Side-chain swaps in a minibinder against a SnoaL-like protein

The target was a SnoaL-like domain-containing protein from Euzebya, possibly one domain of a longer chain. Its site spanned a helix face, several strands and adjoining loops, mixing charged side chains with nonpolar ones. All structures and effects described here came from computation, not experiment.

Target sequence: MTDLAAIREVEQVFVTYFDRVDAKDPEGAAAVFAEDARIDIMTGRVVEGRDAYARTLAAVLGQYGRTSHHVSNFQVTVDGDRAELMAYVDAVHRMKSDGRIWQLWARIVDVLERRDGEWTVVEHTLHGVDSEPPWDAIPDDWYPGHPDRPFADTAS

Starting binder, 94 residues: MSEKEKLKKELKKLLKEADKLNDELFKKSVNNEDIKGLYYAIFYYIGLIGSDIGINRPDVTEKHIKKLIRIVKKLKKFIKEAIKEFDEEQAKKQ

Co-folded model of the target and the binder:
């Protein structure tokens, strides 16, 4: 059974999420996730929970100046209070470390539940498709733990 | 074994060592929010380097793997210093 209003609501979750990412609001972006969400952003390793993810996202976003995330090609199925979503993401990042652009093409594969009348993401998997430049072209001082670039410096 | 395969094996070993060090850092995060944040950032980057967009990219080169090795060696040093600084700070409180 197709519920177009619910489908649009599910899509809006991700529009909201990426808008908050681009606004440098990691806590607001993380708020679309359930407290017990399971999140994997390209690593094959699961971050457990909204709070852990907010911390991860804060550190990751701190390496970039401006970003622009475009989500599209939504494929959504809704069955009662459960939804499954696939979408494409095209993300452009300005690197703080050297001012170069890093562009990522990715897909998200998500599960949502309606909890207390709101759609909340309970599973989020970001699959990297490709990037330009390739990941391995990233400068040494881009990573957290670089001896001359503590996280606080990379976050600014 | 090819040079690329040797380098991948070395990098995978270093990633496991970094992960173990980060687990030790996590144990110190119980009452320290800065260390907790540091743990999650490092957890993410170890994972990214070890993933299909890092070491396991089909088109990865020896040059790229050598760069990743250098980065992980520096990351390991950073984690060790963070642990040492935390331990020294706790010892002063006692």
């Amino acid at each position: 059974m197709t519920d177009l209003a619910a489908i649009r609501e599910v899509e809006q979750v991700f529009v909201t999420y990426f808008d908050r990412v681009d606004a440098k609001d990691p806590e607001g972006a993380a708020a679309v996730f359930a407290e017990d969400a399971r999140i994997d952003i390209m690593t094959g390793r699961v971050v457990e929970g909204r709070d852990a993810y907010a911390r991860t996202l804060a550190a990751v976003l701190g390496q970039y100046g401006r970003t622009s995330h475009h989500v599209s090609n939504f494929q959504v199925t809704v069955d009662g209070d459960r939804a499954e979503l696939m979408a494409y993401v095209d993300a452009v990042h300005r690197m703080k470390s050297d001012g170069r652009i890093w562009q990522l093409w990715a897909r998200i594969v998500d599960v949502l539940e309606r909890r207390d009348g709101e759609w909340t993401v309970v599973e989020h998997t970001l699959h990297g498709v490709d990037s330009e430049p390739p990941w391995d072209a990233i400068p040494d001082d881009w990573y957290p733990g670089h001896p001359d670039r503590p996280f606080a410096d990379t976050a600014s | 074994m090819s040079e690329k395969e040797k380098l991948k094996k070395e990098l995978k070993k270093l990633l496991k060592e970094a992960d173990k060090l980060n687990d030790e850092l996590f144990k110190k995060s119980v009452n320290n929010e800065d260390i907790k944040g540091l743990y999650y950032a490092i957890f993410y980057y170890i994972g990214l380097i070890g993933s299909d967009i890092g070491i396991n990219r089909p088109d990865v080169t020896e040059k790229h793997i050598k760069k990743l090795i250098r980065i992980v060696k520096k990351l390991k040093k950073f984690i060790k210093e963070a642990i040492k600084e935390f331990d020294e700070e706790q010892a002063k409180k006692q």

The starting binder was the first baseline, and each design was made from the baseline and compared with it.

Variant L38I+Y44W+L68I had far lower predicted affinity than the baseline, and could not be placed reliably. Binder Tyr44 in helix 2 had rested against target Ile41, Thr43, Thr56 and Val60, Leu38 against target Phe151, and Leu68 had grazed target Tyr143. Tryptophan may have been too bulky, though no swap was isolated.

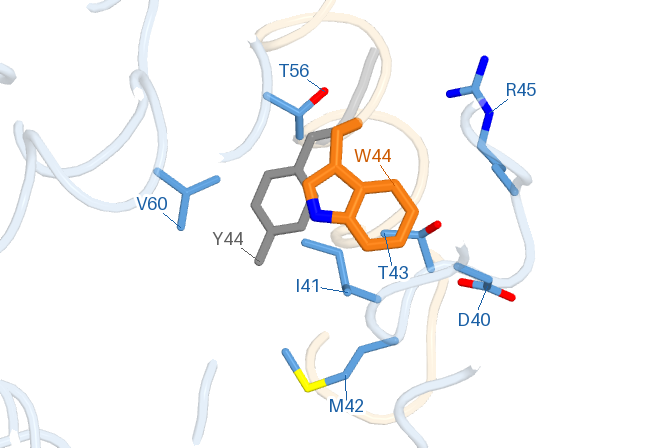
Y44W overlaid on the earlier pose near target Ile41, Thr43, Thr56 and Val60, with the old side chain gray, the new one orange and target residues blue. The close-ups each come from a single predicted structure, whose polar contacts are dashed; the text goes by what most predictions agree on, which may be fewer bonds.

Given F43K+I53S+H64Q, the design was expected to fall far short of the baseline in binding. Its position was uncertain. Binder Phe43 had covered target Arg45 and Val47, Ile53 had met target Met42, and His64 target Asp136. Polar replacements for the first two probably gave up useful nonpolar surface.

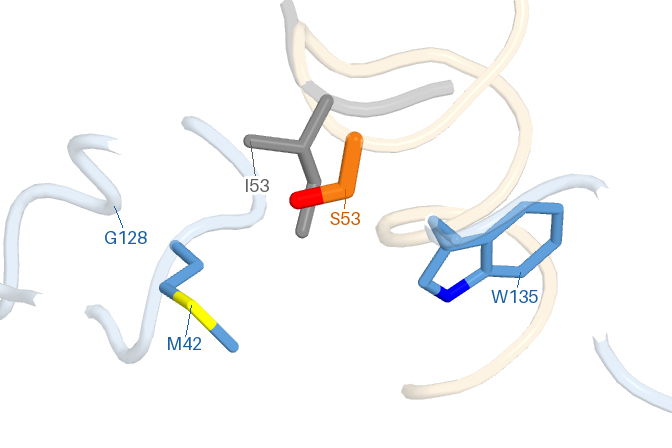
I53S overlaid on the earlier pose near target Met42, Gly128 and Trp135.

Introducing G54L sharply lowered predicted affinity and left no dependable binding mode. Binder Gly54 in helix 3 had only brushed target Trp135, so the starting arrangement may have lacked room for leucine.

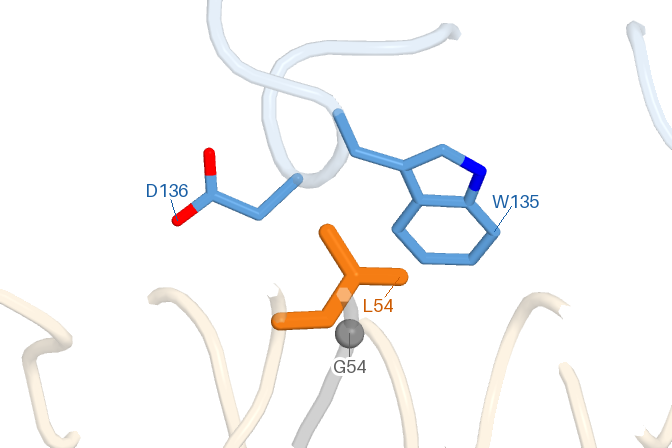
G54L overlaid on the earlier pose near target Trp135 and Asp136.

Against the baseline, K74A lost heavily on predicted affinity, and its placement was unresolved. Binder Lys74 in helix 4 had leaned on target Pro147. Alanine lacks that reach, but this contact hardly explained so large a loss.

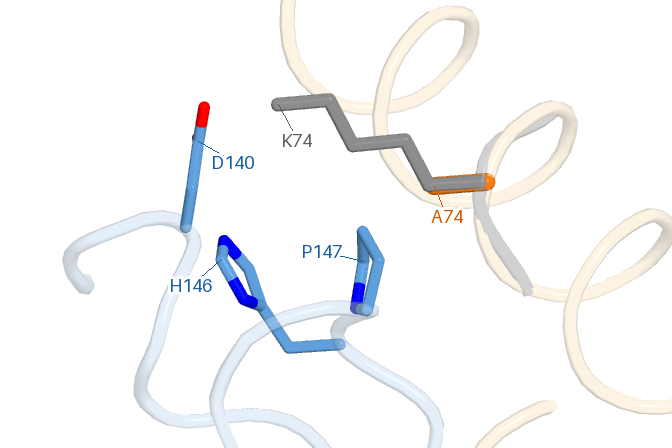
K74A overlaid on the earlier pose near target Asp140, His146 and Pro147.

Variant E33H+L38A+L75A had much lower modelled affinity, with no trustworthy complex. Binder Glu33 had formed a salt bridge with target Arg55, which histidine cannot supply. The alanines shortened the binder leucines beside target Phe151 and Gly145. Any of these could have mattered.

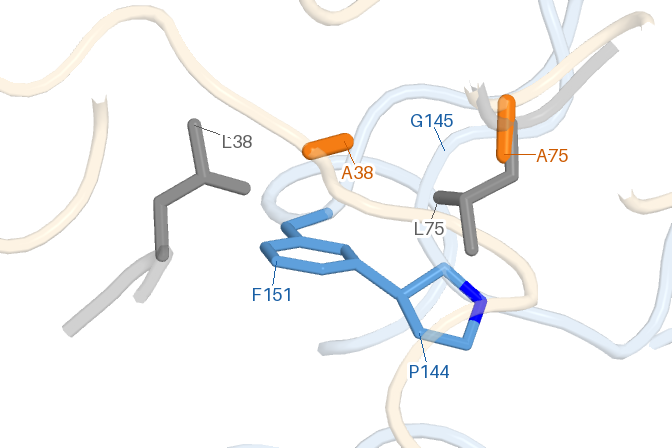
L38A+L75A overlaid on the earlier pose near target Pro144, Gly145 and Phe151.

With Y40V+Y44V+F78Y, binding was expected to fall well below the baseline. The binder shifted, and its residue 40 moved from target Ala52 and Arg55 to Thr56 and Ala59. Binder Val44 retained only target Val60, suggesting it was too small to replace the ring. Binder Tyr78 reached target Gly145, but Glu33 lost its salt bridge to target Arg55.

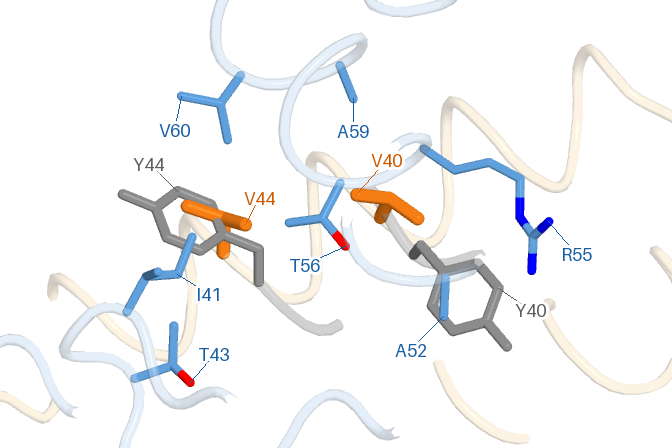
Y44V+Y40V with target Ile41, Thr43, Ala52, Arg55, Thr56, Ala59 and Val60.

Introducing Y40D+F43K+Y45F lowered predicted affinity. Binder Asp40 and Lys43 scarcely reached target Arg55 and Arg45, respectively. Binder Phe45 lay against target Trp135, Ile138, Tyr143 and Pro144 but, lacking a hydroxyl, lost tyrosine's hydrogen bond to target Gln63. The salt bridge from binder Glu33 also disappeared.

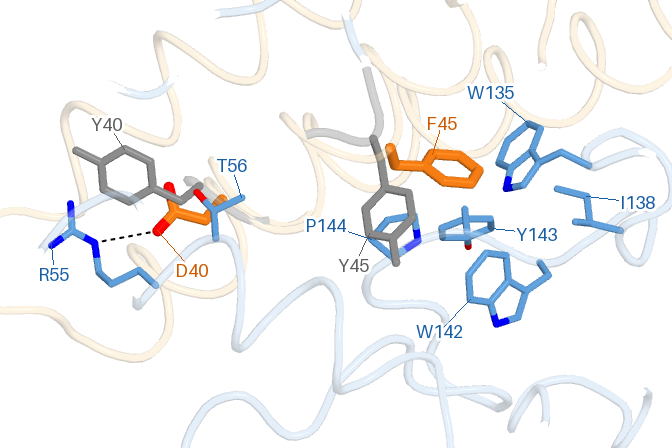
Y45F+Y40D with target Arg55, Thr56, Trp135, Ile138, Tyr143 and Pro144.

Y40I+Y45L+R70K lost to the baseline by a wide margin in predicted affinity, and its orientation was unclear. Leucine could not reproduce binder Tyr45's bond to target Gln63, and isoleucine put a branched side chain where a ring had met target Arg55. Lysine preserved the charge that binder Arg70 had paired with target Asp140, making it the mildest swap chemically.

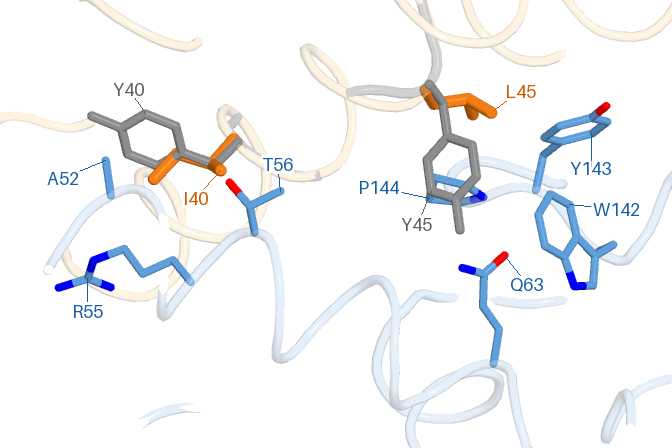
Y45L+Y40I overlaid on the earlier pose near target Arg55, Gln63, Trp142, Tyr143 and Pro144.

Variant E33R+Y45S+S51R had far lower computed affinity and no credible docking arrangement. Binder Arg33 turned an attraction to target Arg55 into a likely repulsion. Binder Ser45 lacked the ring that had met target Trp142, Tyr143 and Pro144, and Arg51 added bulk beside target Thr43. Their effects could not be separated.

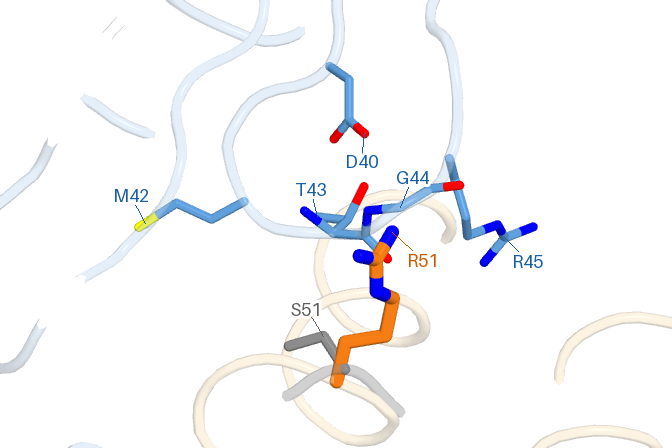
S51R overlaid on the earlier pose near target Met42, Thr43 and Arg45.

Given D23N+Y40E+I49P, the design was expected to bind much more weakly than the baseline. No reliable complex emerged. Binder Asp23 and Ile49 had made no consistent target contact, but proline may have distorted helix 2. That left open whether glutamate could suit the spot beside target Arg55.

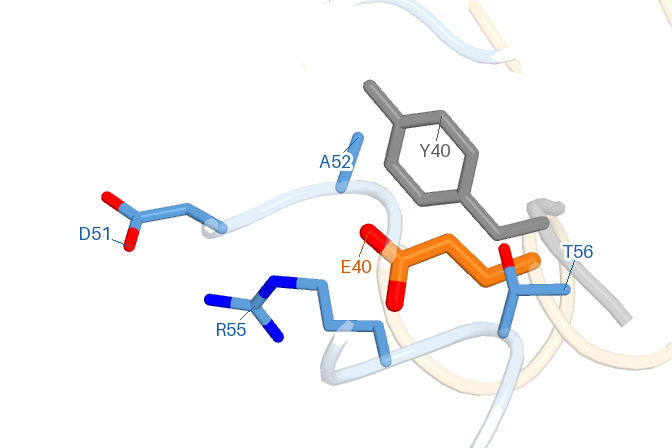
Y40E overlaid on the earlier pose near target Asp51, Ala52, Arg55 and Thr56.

Introducing L48E greatly reduced predicted affinity and left the binder's position in doubt. Binder Leu48 had nestled against target Met42 and Thr43, where burying a carboxylate would probably be costly.

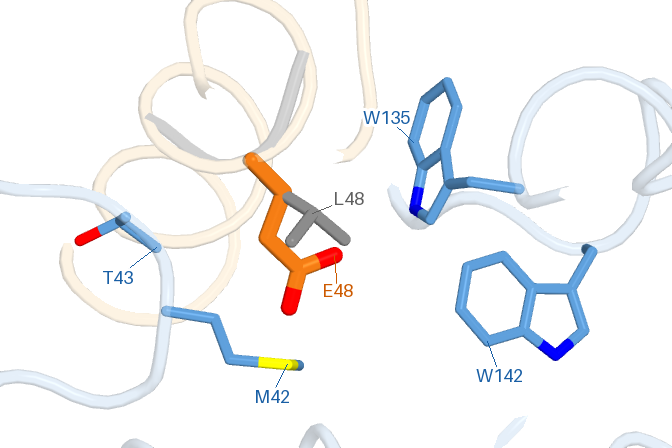
L48E overlaid on the earlier pose near target Met42, Thr43, Trp135 and Trp142.

Against the baseline, Y40Q won on predicted affinity. Like tyrosine, binder Gln40 lay against target Ala52 and Arg55, while binder Arg57 gained contact with target Asp136. A slimmer, neutral polar side chain may have suited this helix face, although the contacts changed too little to say why. This design became the baseline.

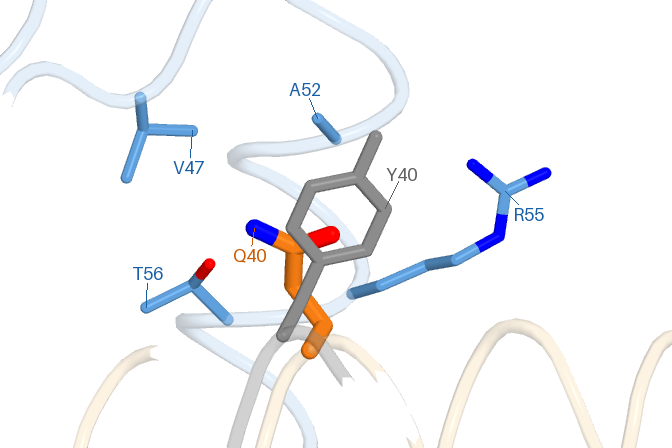
Y40Q with target Val47, Ala52, Arg55 and Thr56.

Variant F43K had far lower predicted affinity than the new baseline and could not be positioned with confidence. Binder Phe43 had covered target Arg45 and Val47, with a backbone hydrogen bond to the arginine. Lysine removed the ring and brought like charges together, both plausible penalties.

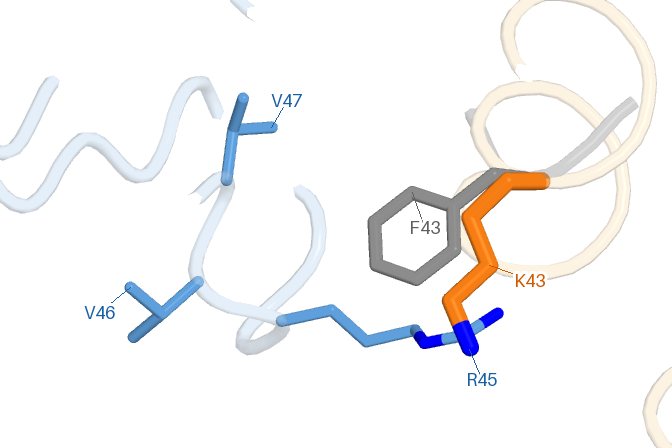
F43K overlaid on the earlier pose near target Arg45, Val46 and Val47.

With I53S alone, binding was expected to fall far short of the baseline, and the placement was unreliable. Binder Ile53 had touched target Met42 and Trp135. Serine was probably too small and polar for that nonpolar patch.

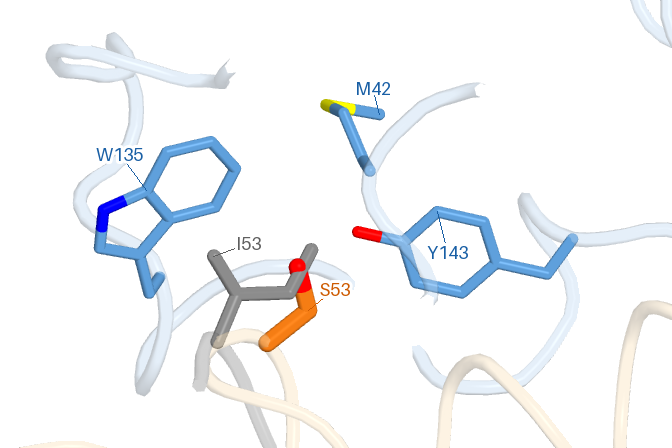
I53S overlaid on the earlier pose near target Met42, Trp135 and Tyr143.

Introducing S51E lowered modelled affinity steeply, without a well-defined complex. Binder Ser51 had sat in a loop against target Thr43. As with the earlier arginine, a long charged side chain may not have fitted there.

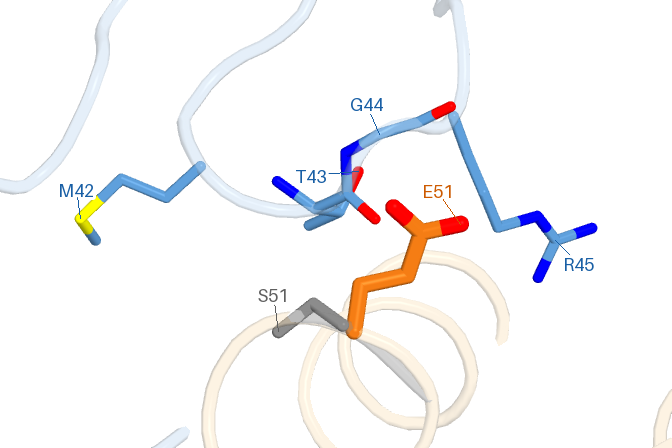
S51E overlaid on the earlier pose near target Met42, Thr43, Gly44 and Arg45.

Against the baseline, F43Q lost by a large margin on predicted affinity. Binder Gln43 still touched target Arg45, but the backbone hydrogen bond and the contact with target Val47 were gone, and the binder shifted. Since glutamine is neutral, the missing ring seemed a better shared explanation for the losses at this position than charge alone.

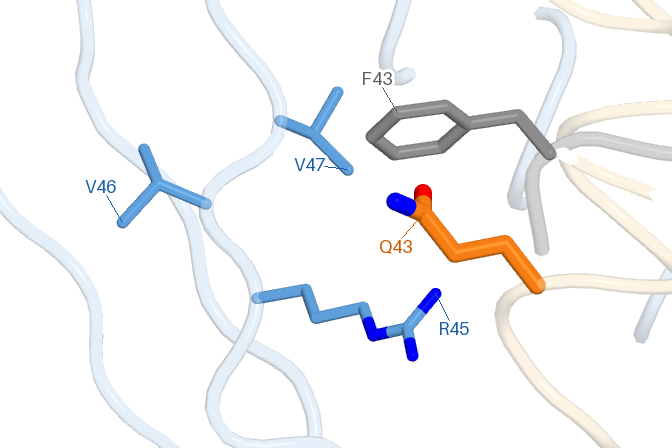
F43Q with target Arg45, Val46 and Val47.

Variant G37N+I53F+G54L had higher predicted affinity than the baseline. Binder Asn37 hydrogen-bonded to target Arg55, which glycine had only skimmed. Binder Phe53 kept target Met42, left Trp135 and extended to Leu104, Gly128, Asp130 and Ser131. The binder shifted, bringing its Leu48, Ile49 and new Leu54 against target Ile138. That shift may explain why leucine was tolerated here after faring poorly alone, but no single swap could be credited. All three joined Y40Q in the baseline.

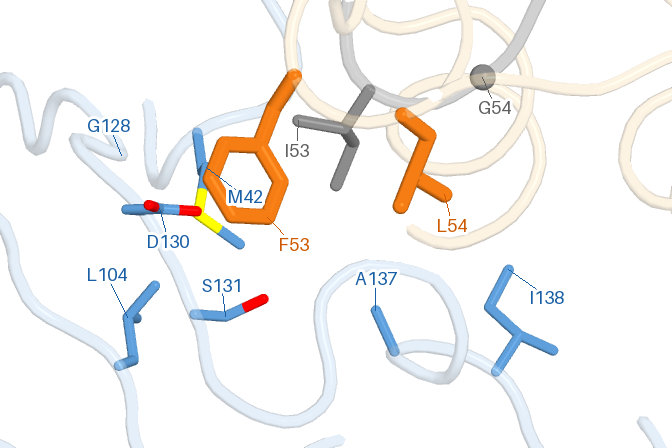
I53F+G54L with target Met42, Leu104, Gly128, Asp130, Ser131 and Ile138.

Given N37Q+I49F+F53I, the design was expected to bind far less well than the baseline, and no convincing complex was found. Glutamine lengthened the binder side chain bonded to target Arg55, phenylalanine added bulk against target Ile138, and isoleucine removed the ring lying across the target's strands. Each could have disturbed the fit.

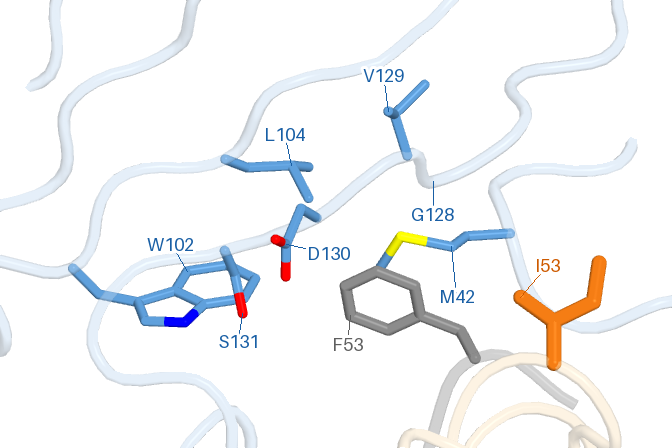
F53I overlaid on the earlier pose near target Met42, Trp102, Leu104, Gly128 and Asp130.

The best design overall carried G37N+Y40Q+I53F+G54L. It was predicted to bind far better than the start, with a confidently modelled interface.

Final binder: MSEKEKLKKELKKLLKEADKLNDELFKKSVNNEDIKNLYQAIFYYIGLIGSDFLINRPDVTEKHIKKLIRIVKKLKKFIKEAIKEFDEEQAKKQ

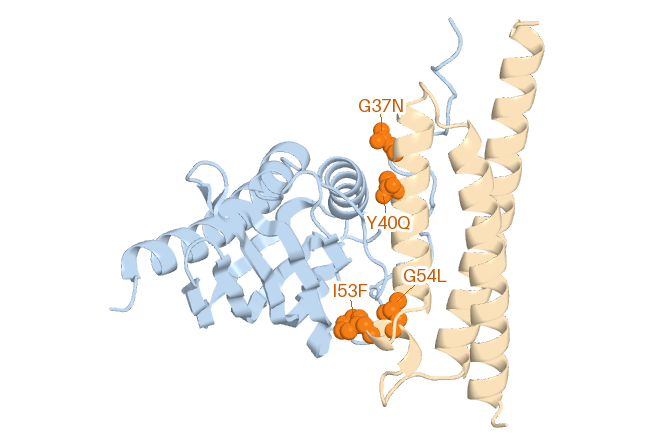
The whole final complex, with the target pale blue, the binder pale orange and side chains that differ from the start as orange spheres.

Overall, the predictions favored polar partners along the target's helix. Binder Glu33 and Asn37 engaged target Arg55, and Gln40 lay against it while hydrogen-bonding to target Thr56. Other salt bridges joined binder Asp19 to target Arg45, Arg57 to target Asp130, and Lys67 to target Asp136 and Asp140.

Between these, the models favored rings and nonpolar side chains: binder Phe43 over target Arg45 and Val47, Tyr44 against target Ile41 and Val60, Tyr45 reaching target Gln63 and Trp142, and Phe53 across target Met42 and Leu104. Binder Leu48, Ile49 and Leu54 gathered around target Ile138. Support for binder positions 33, 37, 44 and 45 came only from combined swaps, as did the preference for Phe53 and Leu54.

Single swaps argued against polar replacements at binder positions 43 and 53, an acid at 48 or 51, trimming Lys74 to alanine, and adding leucine at 54 without accompanying changes.